The surface this antibody covers is a patch of short helices and connecting loops, rich in charged side chains, with valines, glycines and a proline among them. It belongs to a ComE-like DNA-binding protein from Halomonas, classed as a DNA uptake protein.

The target sequence, possibly a single domain: MASQARDCIDLNSASVERLDELPHVGPARAEDIVRGRPWASPDELTRIGGIGSGRFEDIQESGLLCR

The starting antibody Fv: VH: EVQLQQSGVELVRAGSSVKMSCKASGYTFTEYFMNWVKQRPGQGLEWIGYNYPAEDYTAYNEKFKGKTTLTVDKSSSTAYMQLRSLTSEDSAVYFCARTEYYNGSSAMAYWGQGTTLTVSS VL: DIQMTQIPSSLSASLGDRVSISCRASQDVDDVLNWYQQKPDGTIKLLIYFASNLESGVPSRFSGSGSGTDYSLTISNLEQEDIATYFCQQSDSSPRTFGGGTKLEIK

Modelled complex:
């Protein structure tokens, strides 16, 4: 079985498919993340339409992002 | 102005392969996702996949992974779709379409004119 | 895959009429839903993005509404140029999927 902890999601290099695994992030938002690279910090994600402070907190609390 | 010009009509035999093209102009080719969409006669639309040339990224609808190969040539701003092991089920009009930067939508405002593929038995 | 069900599959209406086309998703698509028009010559254009935003150059007689699983496209004051097939499309879940289309004729 594969460990999910080894495969954290890097906003600056992850595939759209991997980004799609983040809470509140489907294909449309994942594409916006890719086109908006580079990201200096995860809190910049609130610039993505539909990701406000509450949804950003959910993404952070998921533990899926690198760092 | 943004234009997507697709290659011409294809009439090919079953079992063979075909490669069609979508030439982009009027924008920076590498900065946008380029989609491919299939439409069989009298039927709806199916998303095949796309390329994002800036990062050499390709994604496919799982249904089409064994059937298609999507590539780009950045120097000529051209996207290509190859279909293999052709059957009558592959006869369709194929469109290329550019994803817009309309935050949160993945909408496609610019479409090619379509390439009609007819597969003969 | 998210199933997108359009109702009706075809409709016939008179010039000046107001019509609505329904699009139901098999699960919540969080307003990540677009509408396209395909003219009889086969050309496709975007009408509405993100459920209700009108694409540049599209007449204001077109409008989109809905949320969750239920969306609609409304065309008021029908004109001859509105003869087309209309498709909804979601991008909230992979793979992105289209509705089966609604063919509009003007009698």
């Amino acid at each position: 079985m594969a460990s999910q902890a080894r495969d954290c999601i890097d906003l600056n290099s992850a595939s759209v498919e991997r980004l799609d695994e983040l809470p509140h992030v489907g294909p449309a938002r994942a594409e916006d993340i890719v086109r908006g690279r580079p990201w200096a910090s995860p809190d910049e994600l609130t610039r993505i339409g539909g990701i406000g402070s509450g949804r950003f907190e959910d993404i952070q609390e998921s533990g899926l992002l690198c760092r | 102005e943004v234009q997507l010009q697709q290659s011409g009509v294809e009439l090919v035999r079953a079992g063979s392969s075909v490669k069609m093209s979508c030439k982009a102009s009027g924008y920076t080719f590498t900065e946008y996702f380029m989609n491919w969409v299939k439409q069989r006669p009298g039927q709806g639309l199916e998303w095949i996949g796309y390329n994002y040339p800036a990062e050499d990224y390709t994604a496919y609808n799982e249904k089409f992974k064994g059937k298609t190969t999507l590539t780009v040539d950045k120097s000529s701003s051209t996207a290509y779709m190859q279909l293999r092991s052709l059957t009558s089920e592959d006869s369709a009009v194929y469109f290329c379409a550019r994803t817009e930067y309309y935050n949160g939508s993945s909408a496609m405002a610019y479409w090619g004119q379509g390439t009609t593929l007819t597969v003969s038995s | 895959d998210i199933q997108m069900t359009q109702i009706p599959s075809s409709l016939s209406a008179s010039l000046g009429d107001r019509v609505s086309i329904s699009c139901r998703a098999s699960q919540d698509v969080d307003d990540v839903l677009n509408w396209y028009q395909q003219k009889p010559d086969g050309t496709i254009k975007l009408l509405i993005y993100f459920a209700s935003n009108l694409e540049s150059g599209v007449p204001s007689r077109f409008s989109g509404s809905g949320s969750g699983t239920d969306y609609s496209l409304t065309i008021s004051n029908l004109e001859q140029e509105d003869i087309a097939t209309y498709f909804c499309q979601q991008s909230d879940s992979s793979p992105r999927t289209f509705g089966g289309g609604t063919k509009l004729e003007i009698k």

Residues are numbered sequentially along each chain, and the antibody's are marked heavy or light. Every structure and binding verdict here comes from computation, with no experiment behind it. Each round alters the baseline, the best design so far.

Round one puts serine in place of heavy Phe33, which lies against target Val16, Glu31, Val34 and Arg35, and tyrosine in place of light Arg96, which forms a salt bridge with target Glu31. Predicted binding is far weaker. No reliable structure emerges, but losing a broad aromatic contact and a charge pair together is a plausible cause.

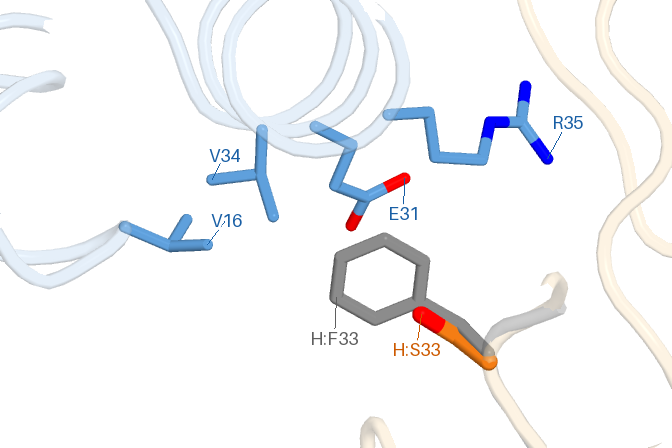
Serine in place of heavy Phe33, overlaid on the baseline pose near target Val16, Glu31, Val34 and Arg35, with the old side chain gray, the new one orange and the target blue. Only one of the repeated predictions is pictured each time, with dashes for its possible hydrogen bonds; the text follows the consensus of the predictions, so the two can differ.

Round two tries tyrosine in place of heavy Glu55 and phenylalanine in place of light Arg96. The originals form salt bridges with target Arg37 and Glu31, respectively. The calculation strongly disfavors the pair. Where the rings sit is uncertain, though neither can supply the lost charge.

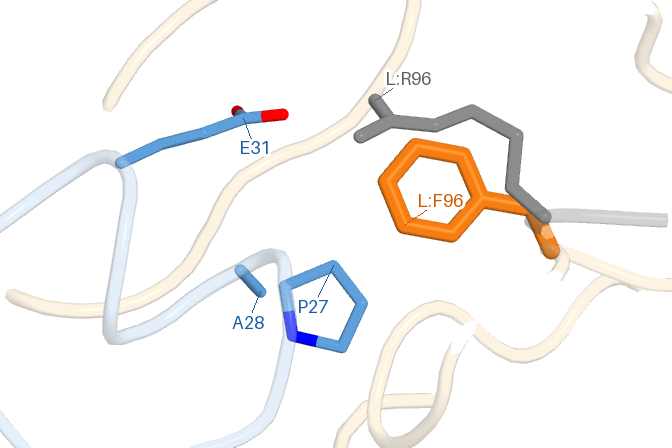
Phenylalanine in place of light Arg96, near target Pro27, Ala28 and Glu31.

Next comes phenylalanine in place of both heavy Tyr50, which hydrogen-bonds to target Glu31, and heavy Tyr52, which rests on target Val34 and Arg35. This is predicted to weaken binding, and the geometry is unresolved. Only the hydroxyls are removed, so at least one probably matters.

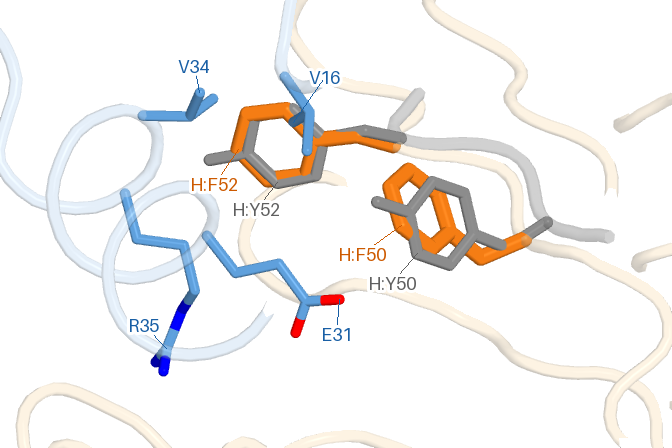
Phenylalanines in place of heavy Tyr50 and Tyr52, near target Val16, Glu31, Val34 and Arg35.

Round four puts tyrosine in place of heavy Phe33, the ring against target Val16 and Val34, and in place of heavy Glu100, which has no consistent target partner. The result is computed to be very unfavorable. Without a dependable model of the complex, the cause stays open.

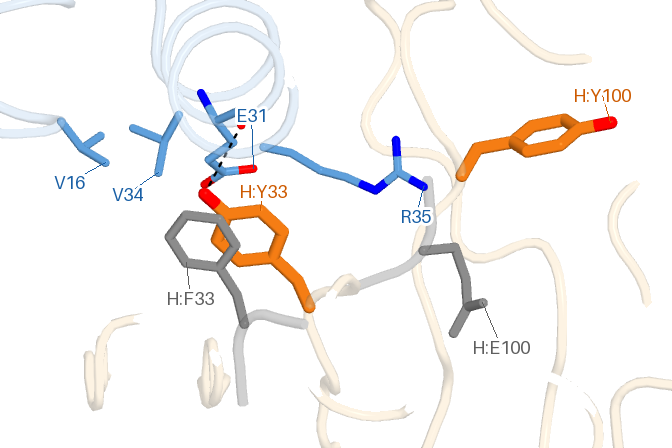
Tyrosines in place of heavy Phe33 and Glu100, near target Val16, Glu31, Val34 and Arg35.

In round five, threonine goes in place of light Ser94, which grazes target Asp20 and Pro27, and tyrosine in place of light Arg96, the partner of target Glu31. Predicted binding is weaker, with no clear pose. Every variant lacking this arginine has fallen behind, suggesting that its salt bridge matters, although it is never changed alone.

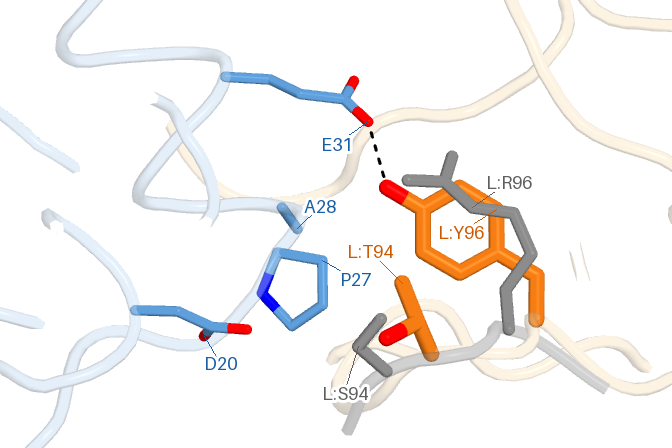
Tyrosine in place of light Arg96 and threonine in place of light Ser94, near target Asp20, Pro27, Ala28 and Glu31.

Round six places isoleucine in place of heavy Ser105, which brushes target Ala28, and arginine in place of light Ser94, beside target Asp20 and Pro27. These substitutions are predicted to weaken binding greatly. The larger side chains may crowd the interface, but there is no trustworthy structure to check.

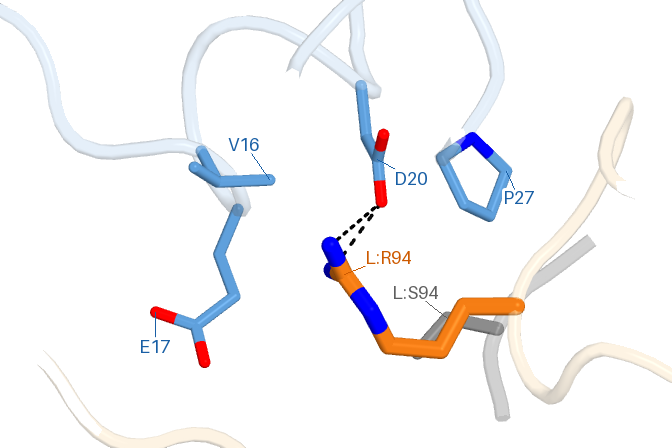
Arginine in place of light Ser94, near target Val16, Glu17, Asp20 and Pro27.

Round seven tries leucine in place of heavy Ser106, which touches target Ala28 and hydrogen-bonds to target Glu31, with aspartate in place of the loosely engaged light Ser94. Predicted binding is far stronger, and both substitutions enter the baseline.

The antibody shifts on the target. Heavy Leu106 lies against target Glu31 and Asp32, while light Asp94 meets target Gly26 and Pro27 and hydrogen-bonds to the Ala28 backbone. Heavy Tyr50 moves its hydrogen bond from target Glu31 to the Pro27 backbone, heavy Tyr52 gains target Val16, and heavy Glu55 loses its salt bridge. Aspartate often suits the exposed backbone amides at the start of a helix, and leucine can cover the carbon stems of acidic side chains. Either effect could contribute.

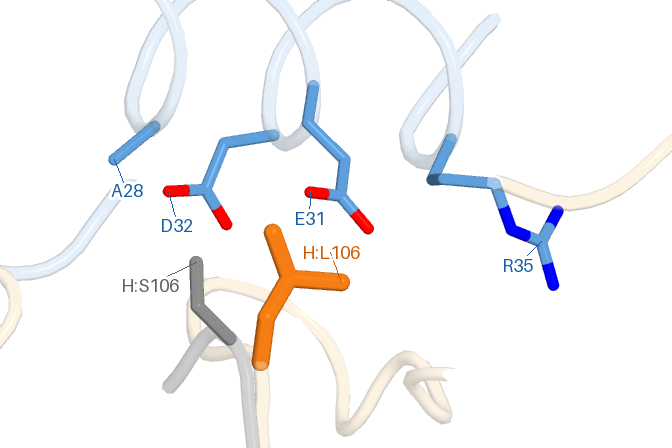
Leucine in place of heavy Ser106, with the old binder overlaid on the new pose, near target Ala28, Glu31, Asp32 and Arg35.

Round eight puts phenylalanine in place of heavy Tyr50, now bonded to target Pro27, and leucine in place of heavy Tyr52, which covers target Val16 and Val34. The change is computed to be highly unfavorable and yields no settled pose. Both variants without these two tyrosines fare badly, perhaps because phenylalanine at heavy position 50 cannot donate the hydrogen bond.

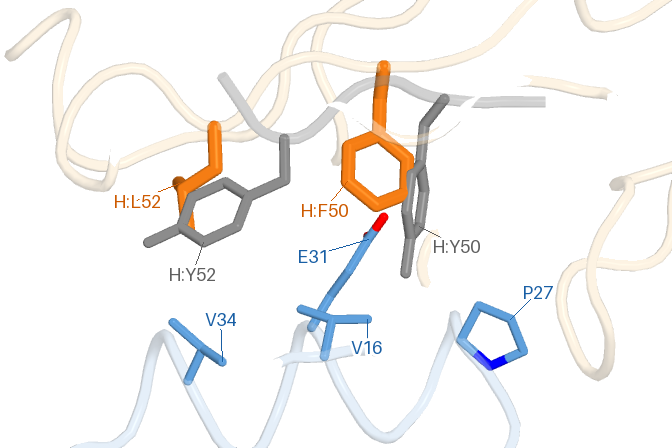
Phenylalanine in place of heavy Tyr50 and leucine in place of heavy Tyr52, near target Val16, Pro27, Glu31 and Val34.

Heavy Tyr57 rests on target Val16 and Glu17 and hydrogen-bonds to Asp20, while heavy Ser105 just reaches target Asp32. With leucine in place of the tyrosine and threonine in place of the serine, round nine is strongly disfavored by the calculation. The new contacts are uncertain, but leucine's lack of a ring and hydroxyl may be costly.

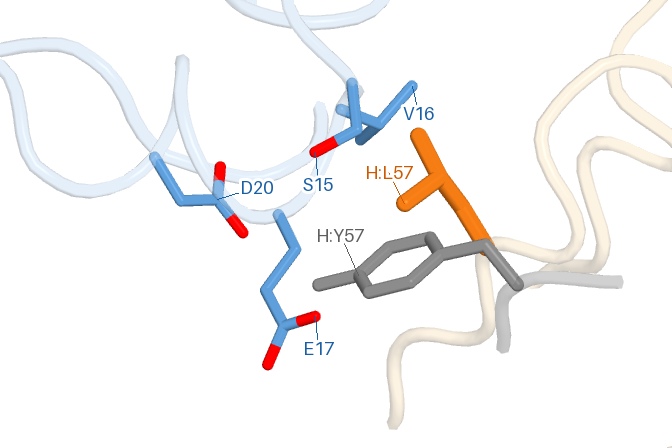
Leucine in place of heavy Tyr57, overlaid on the baseline pose near target Ser15, Val16, Glu17 and Asp20.

Round ten brings glutamine in place of heavy Glu31, which skims target Arg35, and tyrosine in place of heavy Thr99, which hydrogen-bonds to the target's own Glu31. Predicted binding is much weaker. The backbone of heavy Gln31 bonds to target Arg35, as does heavy Tyr32, but heavy Phe33 loses that arginine. Heavy Tyr99 touches target Glu31 without a hydrogen bond. The losses seem to outweigh the gains.

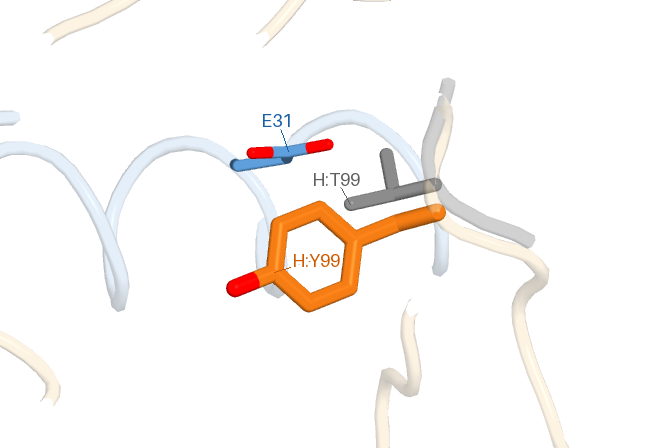
Tyrosine in place of heavy Thr99, beside target Glu31.

In round eleven, phenylalanine stands in place of heavy Leu106, which covers target Glu31 and Asp32, and leucine in place of light Phe50, which lies on target Gly49. The calculation disfavors this by a wide margin. Heavy Phe106 contacts target Ala28 and Asp32, light Leu50 finds no lasting partner, and heavy Phe33 loses target Val34 and Arg35. Despite new contacts elsewhere, the shapes probably match less well.

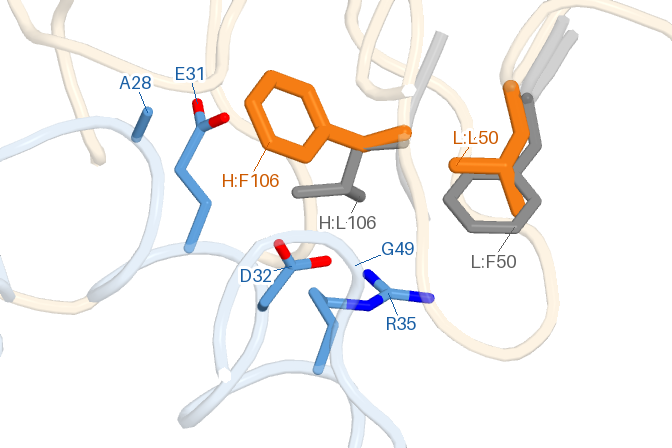
Phenylalanine in place of heavy Leu106 and leucine in place of light Phe50, near target Ala28, Glu31, Asp32, Arg35 and Gly49.

Round twelve tries leucine in place of heavy Glu55, which now touches target Ser15 and bonds to the Val16 backbone, and histidine in place of heavy Thr99, a partner of target Glu31. This is predicted to weaken binding sharply, leaving the pose in doubt. Both larger replacements for Thr99 accompany large setbacks, so space there may be tight, though neither is tested alone.

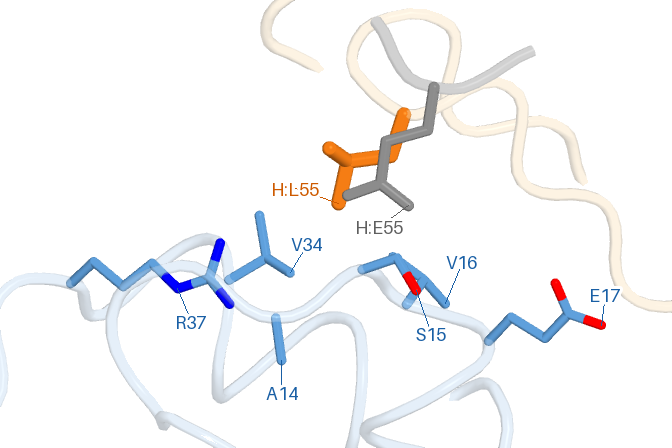
Leucine in place of heavy Glu55, overlaid on the baseline pose near target Ser15, Val16, Glu17 and Arg37.

Light Val32 touches target Gly49, and light Asp92 forms salt bridges with target Arg29 and Arg55. Round thirteen puts phenylalanine in place of the valine and asparagine in place of the aspartate. Predicted binding is far weaker, with no reliable arrangement. Lost charge, added bulk or both could be responsible.

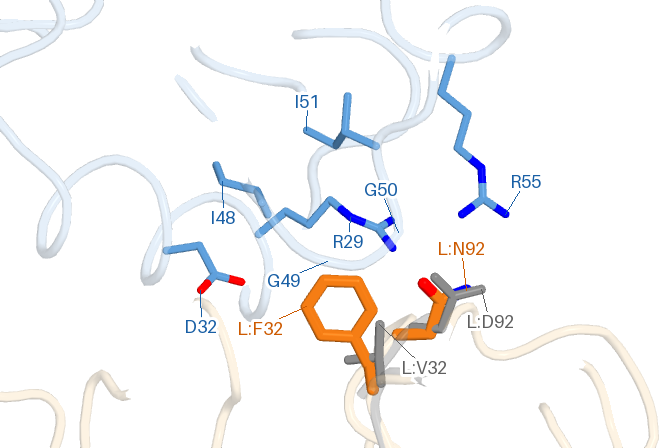
Asparagine in place of light Asp92 and phenylalanine in place of light Val32, overlaid on the baseline pose near target Arg29, Gly49 and Arg55.

Round fourteen has asparagine in place of light Asp30, which hydrogen-bonds to the target Gly50 backbone, and glutamate in place of light Asp31, which makes no stable contact. The pair is computed to be favorable and joins the baseline. Light Asn30 only grazes target Gly50 and Arg55, and light Glu31 has no steady partner, so the contacts do not explain the gain.

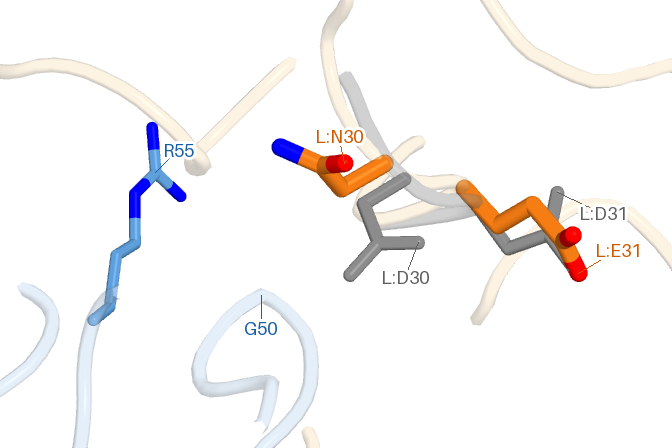
Asparagine in place of light Asp30 and glutamate in place of light Asp31, near target Gly50 and Arg55.

Round fifteen puts threonine in place of heavy Tyr57, which engages target Val16, Glu17 and Asp20, and phenylalanine in place of heavy Tyr101, which lies over target Arg35 and Gly36. Predicted binding is weaker. Heavy Phe101 keeps those contacts and adds target Asp32, whereas heavy Thr57 retains only Val16. The shortened side chain at position 57 looks the likelier cause.

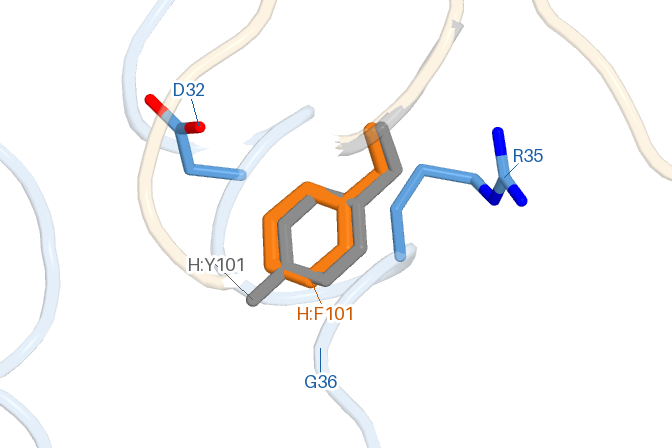
Phenylalanine in place of heavy Tyr101, near target Asp32, Arg35 and Gly36.

The best design is the baseline from round fourteen, carrying heavy Leu106 and light Asn30, Glu31 and Asp94. Its interface is modelled with confidence, and its predicted binding is far stronger than at the start.

Its sequence: VH: EVQLQQSGVELVRAGSSVKMSCKASGYTFTEYFMNWVKQRPGQGLEWIGYNYPAEDYTAYNEKFKGKTTLTVDKSSSTAYMQLRSLTSEDSAVYFCARTEYYNGSLAMAYWGQGTTLTVSS VL: DIQMTQIPSSLSASLGDRVSISCRASQDVNEVLNWYQQKPDGTIKLLIYFASNLESGVPSRFSGSGSGTDYSLTISNLEQEDIATYFCQQSDSDPRTFGGGTKLEIK

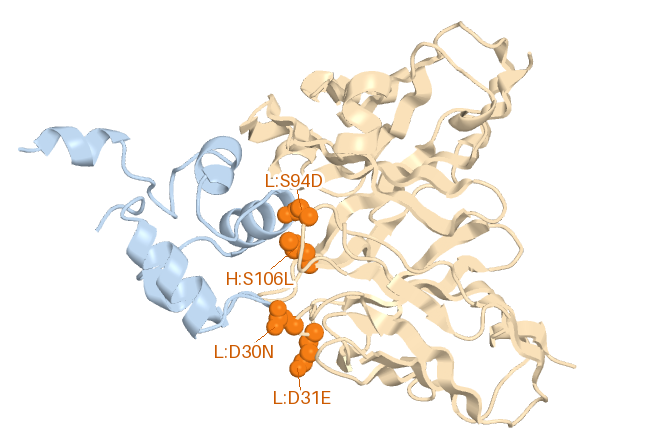
The final complex, with the target pale blue, the antibody pale orange and the substituted side chains as orange spheres.

Against this target, the predictions favor surrounding target Glu31 with a positive charge at light Arg96, a small hydrogen-bonding residue at heavy Thr99 and an aliphatic one at heavy Leu106. They favor acidic side chains at light Asp92, facing target Arg29 and Arg55, and light Asp94, facing the target Ala28 backbone. Aromatic rings carry much of the rest: heavy Phe33 and Tyr52 over target Val16 and Val34, heavy Tyr101 over Arg35, and light Phe50 over Gly49. Heavy Tyr50 and Tyr57 add hydrogen bonds to target Pro27 and Asp20.

The calculations argue against neutralizing those salt bridges, shrinking the rings, or adding bulk at heavy positions 99 and 105 or light position 32. Since all substitutions come in pairs, each single-position preference remains an inference, and the favored ones are best kept together: heavy Leu106 with light Asp94, and light Asn30 with light Glu31.